The target is the gamma-butyrobetaine hydroxylase-like N-terminal domain-containing protein from Hyphomicrobiales.

Target sequence: MTPLQLKLKPERRTLAITWEGGDISLLPASELRRRSRAAQAVRASLDGRETDFDDVMVTGIEPIGSYAVRLVFSDGHDRGIYPWQYLREIADSLA

Starting antibody Fv, numbered sequentially along each chain: VH: QVQLQQSGPRLVRPSQTLSLTCAISGDSISSSSSVWSWIRQSPSRGLEWLGRTSYKSRGSKDYAVSVKSRITVNPDTSRNQFTLQLNSVTPEDTALYYCARGGDRSPSGEFYFAYWGQGTLVTVSS VL: QSALTQPASVSGSPGQSITISCTGTSSVLEYLELLSWYQQHPDKAPKVLLYEVSKRPSGVSSRFSGSKSGNTASLTISGLQAEDQADYHCSSLADGYTLVFGGGTKLTVL

Computed backbone of the complex, before any changes:
Amino acid sequence: MTPLQLKLKPERRTLAITWEGGDISLLPASELRRRSRAAQAVRASLDGRETDFDDVMVTGIEPIGSYAVRLVFSDGHDRGIYPWQYLREIADSLA
Amino acid sequence: QVQLQQSGPRLVRPSQTLSLTCAISGDSISSSSSVWSWIRQSPSRGLEWLGRTSYKSRGSKDYAVSVKSRITVNPDTSRNQFTLQLNSVTPEDTALYYCARGGDRSPSGEFYFAYWGQGTLVTVSS
Amino acid sequence: QSALTQPASVSGSPGQSITISCTGTSSVLEYLELLSWYQQHPDKAPKVLLYEVSKRPSGVSSRFSGSKSGNTASLTISGLQAEDQADYHCSSLADGYTLVFGGGTKLTVL
Repeated sequence: MTPLQLKLKPERRTLAITWEGGDISLLPASELRRRSRAAQAVRASLDGRETDFDDVMVTGIEPIGSYAVRLVFSDGHDRGIYPWQYLREIADSLA
Repeated sequence: QVQLQQSGPRLVRPSQTLSLTCAISGDSISSSSSVWSWIRQSPSRGLEWLGRTSYKSRGSKDYAVSVKSRITVNPDTSRNQFTLQLNSVTPEDTALYYCARGGDRSPSGEFYFAYWGQGTLVTVSS
Repeated sequence: QSALTQPASVSGSPGQSITISCTGTSSVLEYLELLSWYQQHPDKAPKVLLYEVSKRPSGVSSRFSGSKSGNTASLTISGLQAEDQADYHCSSLADGYTLVFGGGTKLTVL
């Protein structure tokens, strides 16, 4: 499913996705950062909130071909690649 | 016109550090948005990507799991080159080593290898 | 096992078309749109033929084409020529933000 629009809310903590068909998904930057496949080796700390990405913002959105986007985060993580199908999976899991 | 010229020793003793240099001409490591990789080739494992550095991300580095504990790839902007260091080598590190540059300005340029050095055969032996 | 699987060898006659497959495991499946192909003659560095499955860099013959279906990418060489005799490698991004190569395919032109 291809998005019609990706829009970053002013505080940079929420990515709004408008899908074909008019659906809108609101994805927290913290959830996007936590679910980055490039960071799959990240382990939870003793308290999950201490390793939580609650303060992370999205600072960049970069297209990768016509199938994905790379998200750049305020903590310096710039390796997250999100195919449109994966963004949909994240959105569905949060609904 | 982008050219990658490799240099470094061809014989390294077990347990020592393998160090190779890739000099860049026709491009600038400090102003390019591309990535700079090391790849090796052996009969038993074929082509094996080892790691890379990107000036775009202020020295962002990615390394293959198989060598992550032993490898460092560093840019040298003053000499327009980048280096490979592979620590604690064994005979299994014997291979033909290549440096490579990613693709130009394409959004996907960091995910393929558009320019390659000539290759350096490194033997790890007593 | 390798995250990208290629046949060890293929062969064809001059003028024919041949196809080389590259099949990805789950660790590369979501990234196969980024798959690239390389030609390597003996004692030479690899040379990129295709990127993003089917895109040709400047200077690469239109005899080289690429496609993808499901978990498998394909390199097709049409109008096979003697100089096409070489090793062919596929490569893709994989989970963990790492790049991987297939095992390579030796093409023999008979």

All structures and binding changes described here are computational predictions, not experimental observations.

Step 1 applies heavy-chain K61D/light-chain Y97R to the starting design, the first incumbent. The K61 backbone hydrogen-bonds to target R79, and Y97 rests against target A38, R79 and I81. The variant complex is predicted to hold together less tightly than the incumbent's. No reliable pose emerges, so the cause is uncertain, though an arginine near target R79 could be repelled.

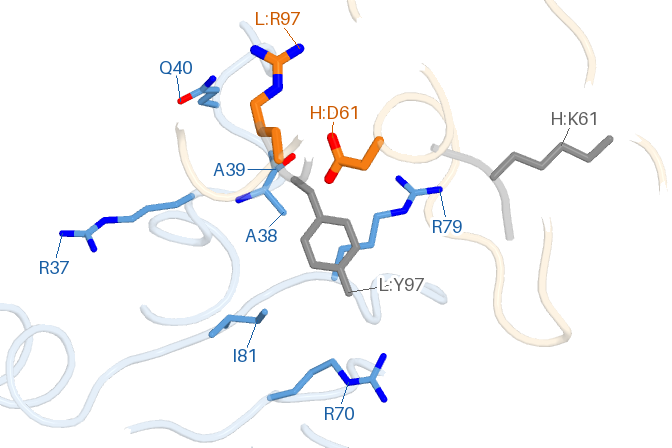
Heavy-chain K61D/light-chain Y97R overlaid on the earlier pose, with old side chains gray, new ones orange and target residues, including A38, R79 and I81, blue. Each close-up shows one of several predicted models, with close polar atoms joined by dashes; the text counts only contacts that most of the models share.

Step 2, heavy-chain E110W, replaces a glutamate that forms a salt bridge with target R70. Relative to the incumbent, it makes the predicted interaction weaker. The tryptophan cannot be placed with confidence, but losing the charge pair and adding bulk are both plausible costs.

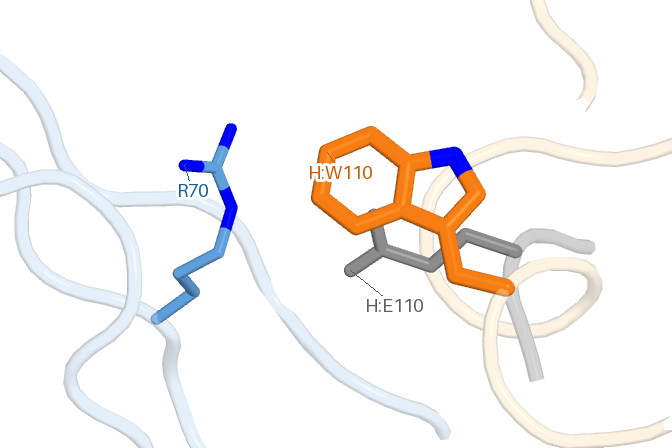
Heavy-chain E110W beside target R70.

Step 3 is heavy-chain P107V/light-chain L34V. Both original residues touch target I64, and L34 also meets target Y67. Taken as a pair, the substitutions appear to disfavor binding in the model. The pose is uncertain, and neither valine can be blamed individually.

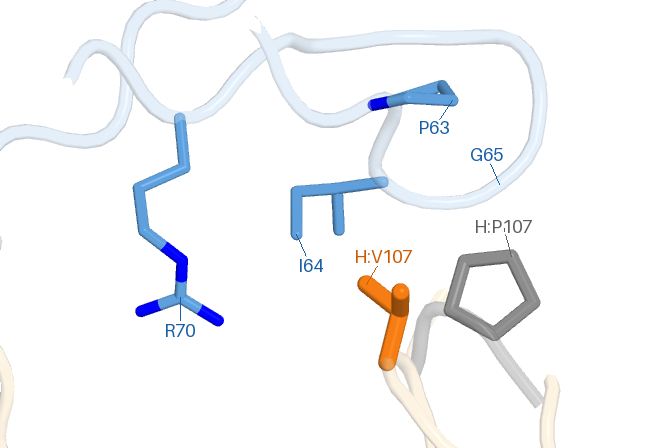
Heavy-chain P107V near target P63, I64 and G65.

Step 4 makes heavy-chain P107S/S108T in CDR-H3, where the proline lies against target I64 and S108 has no stable contact. Under these substitutions, predicted binding is far better, and the variant becomes the incumbent. S107 hydrogen-bonds to the target backbone at P63 and G65, while T108 packs against target I64. Heavy-chain K61 loses its bond to target R79. The pair probably succeeds by satisfying exposed backbone groups while keeping the isoleucine covered.

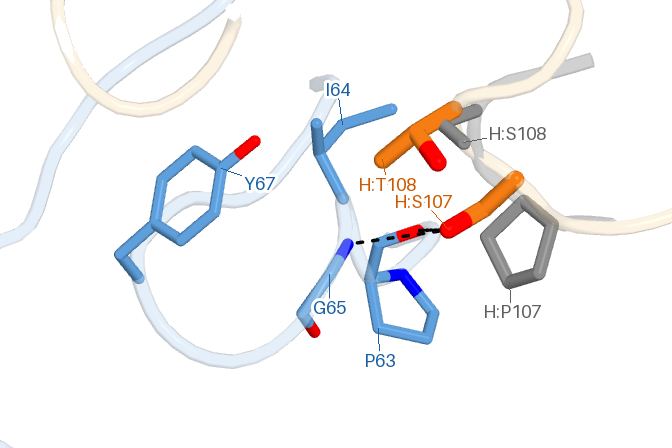
Heavy-chain P107S/S108T with target P63, I64, G65 and Y67.

Step 5 introduces light-chain L34Q/D95E. The leucine sits against target Y67, and the aspartate only grazes target R37. Carrying both substitutions, the binder forms a much weaker predicted interaction than the incumbent does. With no dependable pose, one can only suspect that polar glutamine is a poor replacement for leucine beside the aromatic ring.

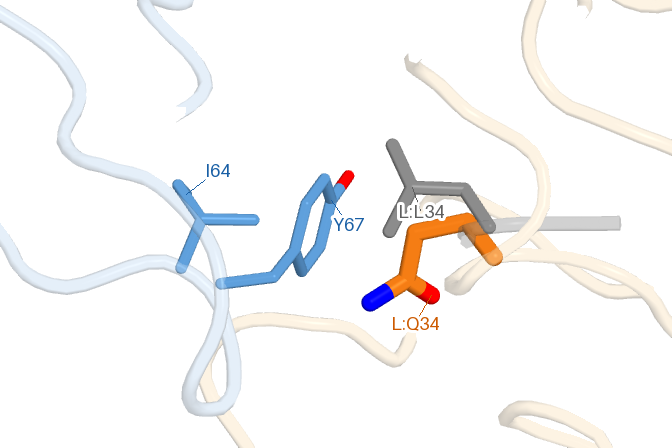
Light-chain L34Q with target I64 and Y67.

Step 6 is heavy-chain G59W/E110D. G59 makes no lasting target contact, whereas E110 pairs with target R70. The modelled complex is about as tight as the incumbent's, and the pair is not kept. Neither new residue engages the target steadily, and heavy-chain F111 leaves target I81. Aspartate seems too short for the salt bridge, so either that loss costs little here or the tryptophan offsets it.

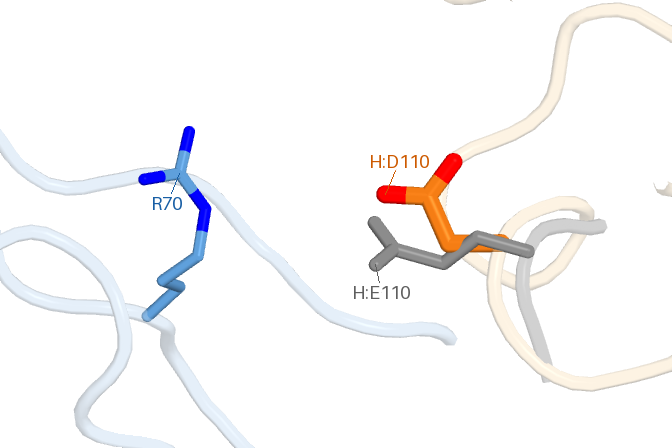
Heavy-chain E110D beside target R70.

Step 7 tries light-chain E33Y/Y97P. E33 leans on target Y67, while Y97 hydrogen-bonds to target R70 and covers R79 and I81. Relative to the incumbent, the pair makes the computed interaction far weaker. No trustworthy pose results. Proline removes both ring and hydroxyl and may distort CDR-L3, although E33Y could contribute too.

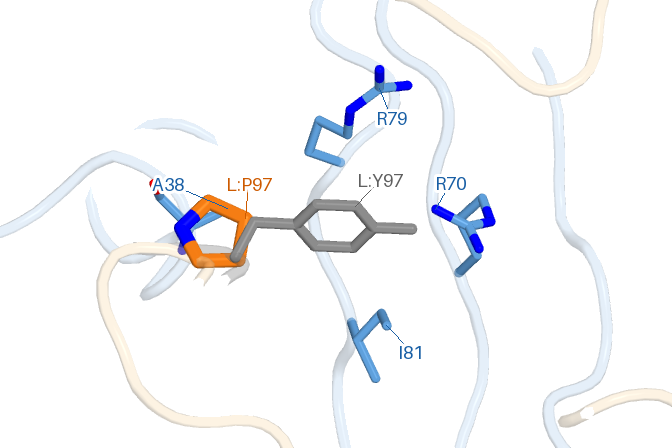
Light-chain Y97P overlaid on the earlier pose, with target A38, R70, R79 and I81.

Step 8 combines heavy-chain R58N/light-chain Y97R. R58 forms a salt bridge with target E62 and lies against D78 and the like-charged R70; Y97 engages target R70, R79 and I81. Together, the substitutions appear to disfavor predicted binding. N58 has no steady partner, and R97 packs only against target A38. Losing either set of contacts could explain the decline.

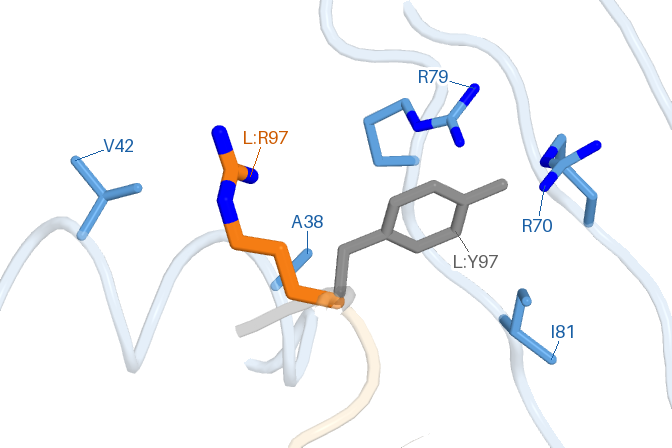
Light-chain Y97R among target A38, R70, R79 and I81.

Step 9, heavy-chain K61Y, changes a lysine that now just brushes target R79. Under this substitution, modelled binding is worse. The tyrosine's contact with that arginine is equally marginal, so the contacts do not explain the result.

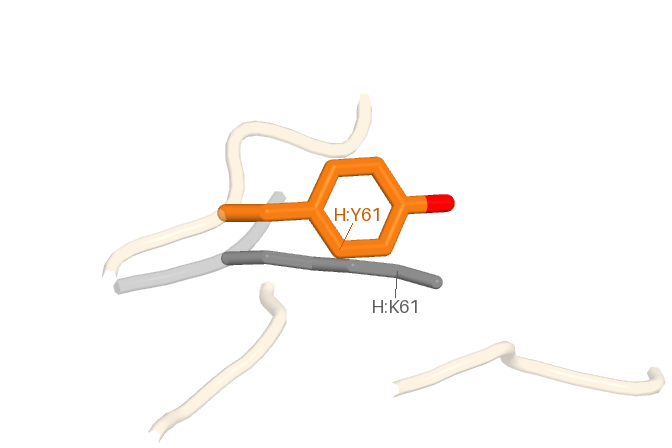
Heavy-chain K61Y, with no target residue close enough to draw.

Step 10, heavy-chain F111W, enlarges a CDR-H3 ring that spans target I64 and I81. Carrying it, the binder is predicted to interact far more weakly than the incumbent. The tryptophan keeps I81 but loses I64, suggesting that the larger ring fits poorly between the target's isoleucines.

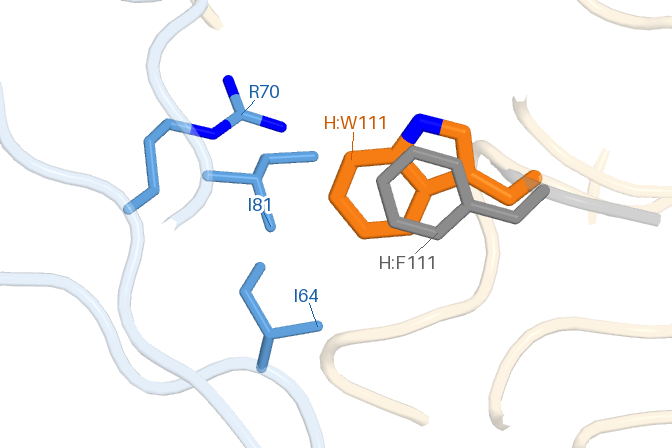
Heavy-chain F111W with target I64, R70 and I81.

Step 11 is light-chain D95F, at a residue in glancing contact with target R37. The variant complex is computed to be about as tight as the incumbent's, and the aspartate stays. Phenylalanine does settle against R37, but that packing may merely balance the loss of a negative charge near the arginine.

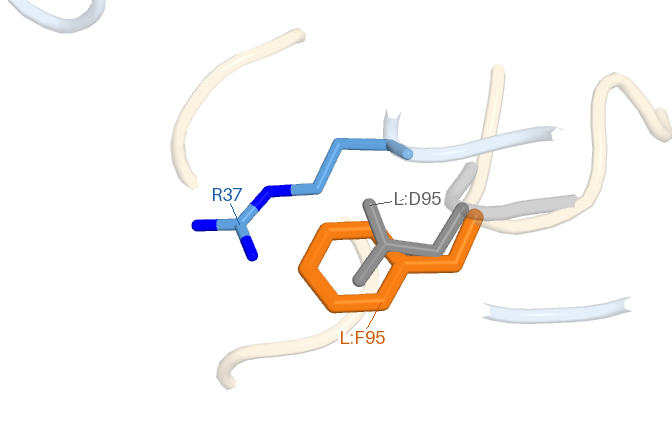
Light-chain D95F beside target R37.

Step 12, light-chain E33D, shortens a CDR-L1 side chain resting on target Y67. Relative to the incumbent, it makes the predicted interaction stronger and is carried forward. D33 retains the packing and adds a backbone hydrogen bond to Y67, and light-chain E52 also gains a hydrogen bond to that tyrosine. Heavy-chain F111 loses target I81. The shorter acid probably lets the light chain fit more closely around target Y67.

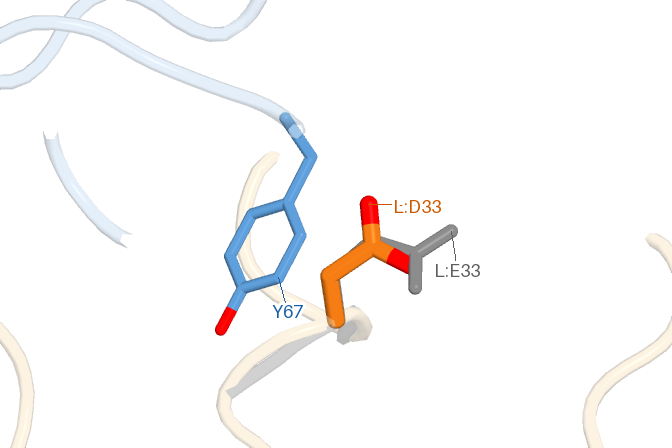
Light-chain E33D beside target Y67.

Step 13 makes heavy-chain G59W alone, at a CDR-H2 glycine with no stable target contact. Taken on its own, it appears to favor binding in the model, and it joins the incumbent. The tryptophan has no steady target partner either. Elsewhere, light-chain E30 gains a salt bridge with target R37 and packing against P83, heavy-chain R52 approaches the like-charged target R79, and light-chain D33 loses its backbone bond to target Y67. The benefit is presumably indirect, perhaps through loop shape, and may have masked a cost of E110D in step 6.

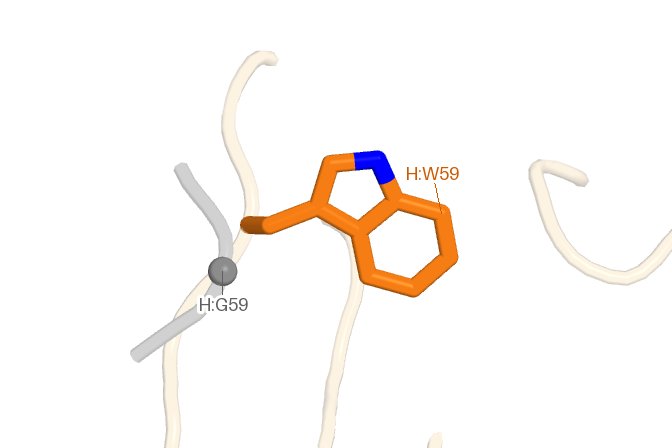
Heavy-chain G59W, with no target residue near enough to show.

Step 14, light-chain L93F, alters a CDR-L3 leucine lying against target I81. Under this substitution, expected binding is essentially unaffected, and the incumbent stands. Phenylalanine keeps the I81 contact while light-chain Y31 gives up its own, so the added bulk may simply displace a neighbor.

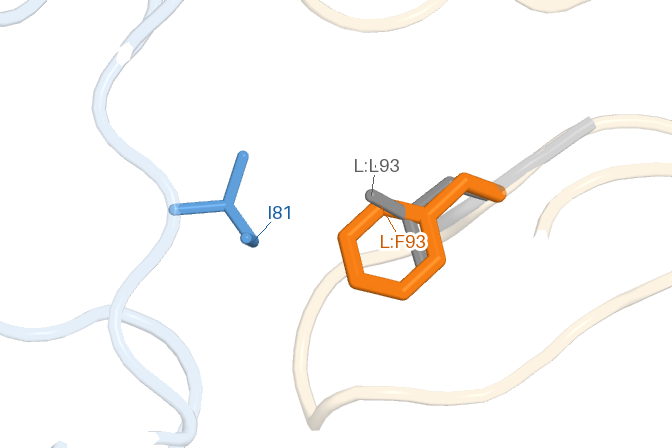
Light-chain L93F beside target I81.

Step 15, heavy-chain E110I, replaces the acid paired with target R70. Carrying it, the binder forms a far weaker predicted interaction than the incumbent. Isoleucine finds no stable contact, and the hydrogen bonds from light-chain G96 to target R37 and light-chain Y97 to target R70 disappear, although heavy-chain F111 regains target I81. Alongside E110W and E110D, this suggests that negative charge matters here and helps support the wider polar network.

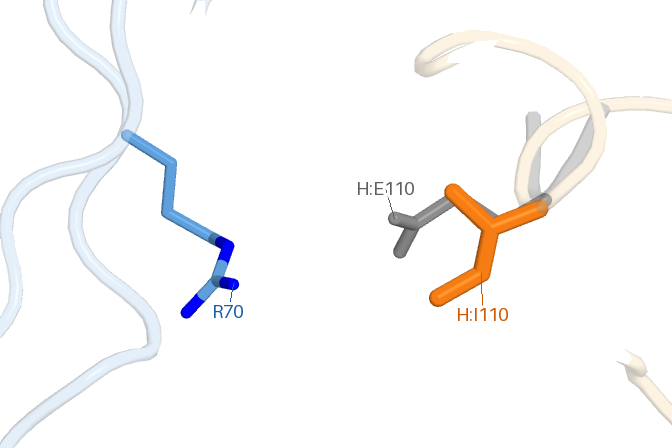
Heavy-chain E110I beside target R70.

Step 16 is light-chain D33P/G96D. D33 packs against target Y67, and G96 shares a backbone-to-backbone hydrogen bond with target R37. The variant complex is predicted to be less tight than the incumbent's. Proline preserves the Y67 contact, but D96 loses the bond and only skims target A41. Light-chain E30 trades target P83 and Q85 for a backbone bond to Y67. The CDR-L3 loop may need glycine's flexibility, though the proline's share is unresolved.

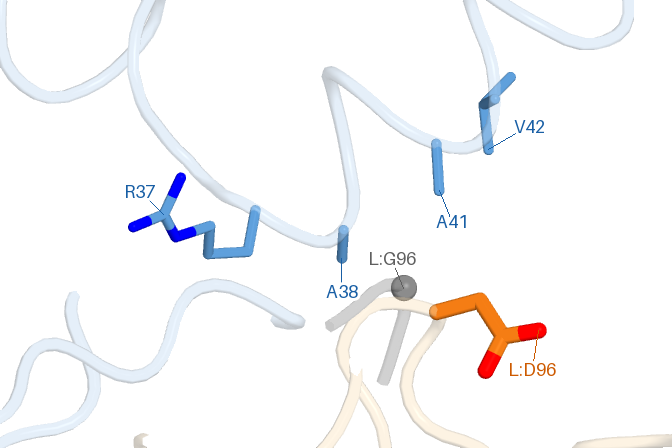
Light-chain G96D with target R37, A38, A41 and V42.

Step 17, heavy-chain F111Y, adds a hydroxyl to the ring resting on target I64. Relative to the incumbent, it makes the modelled interaction weaker. The tyrosine touches target I64 and I81 and hydrogen-bonds to R70, but light-chain Y97 loses both its bond to that arginine and its packing there. The new hydroxyl seems to compete for an already engaged partner.

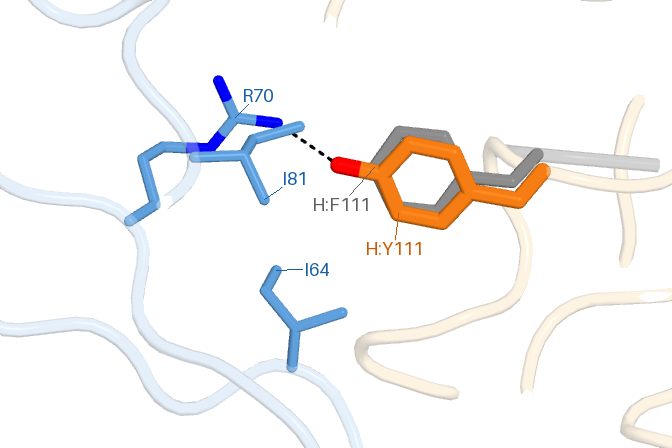
Heavy-chain F111Y with target I64, R70 and I81.

The best design is the incumbent from step 13, carrying heavy-chain G59W/P107S/S108T and light-chain E33D. It is predicted to bind far better than the start, with a confidently modelled interface.

Final sequence: VH: QVQLQQSGPRLVRPSQTLSLTCAISGDSISSSSSVWSWIRQSPSRGLEWLGRTSYKSRWSKDYAVSVKSRITVNPDTSRNQFTLQLNSVTPEDTALYYCARGGDRSSTGEFYFAYWGQGTLVTVSS VL: QSALTQPASVSGSPGQSITISCTGTSSVLEYLDLLSWYQQHPDKAPKVLLYEVSKRPSGVSSRFSGSKSGNTASLTISGLQAEDQADYHCSSLADGYTLVFGGGTKLTVL

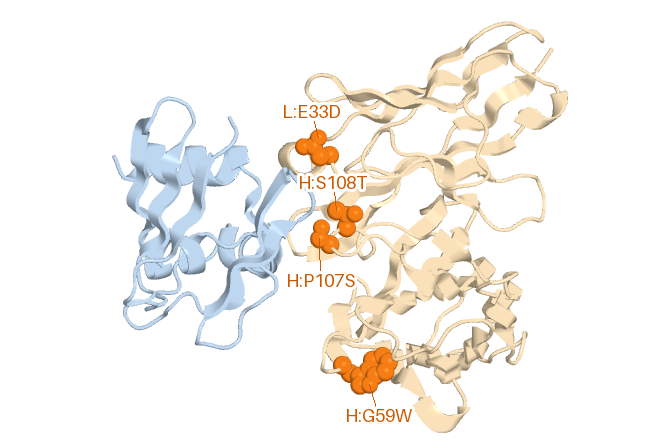
The whole final complex, with the target pale blue, the binder pale orange and side chains that differ from the start as orange spheres.

The predictions favor a binder that covers target I64, Y67 and I81 and offers acids to the surrounding arginines: heavy-chain E110 to target R70, heavy-chain D62 to target R79, and light-chain E30 to target R37. Of those acids, only E110 is tested directly. In the heavy chain, they favor the small hydroxyl-bearing pair S107 and T108 along the target backbone around I64, phenylalanine at 111, and tryptophan at 59, whose role is unexplained. In the light chain, they favor the short acid D33 beside target Y67. Paired substitutions also argue, less firmly, for keeping light-chain L34 for nonpolar packing, G96 for its backbone bond, and Y97 for its ring and hydroxyl.

The predictions disfavor hydrophobic replacements at heavy-chain 110, larger or hydroxylated rings at heavy-chain 111, and tyrosine at heavy-chain 61. Variants with arginine or proline at light-chain 97 also fare poorly, and extra aromatic bulk at light-chain 93 or 95 brings no predicted gain.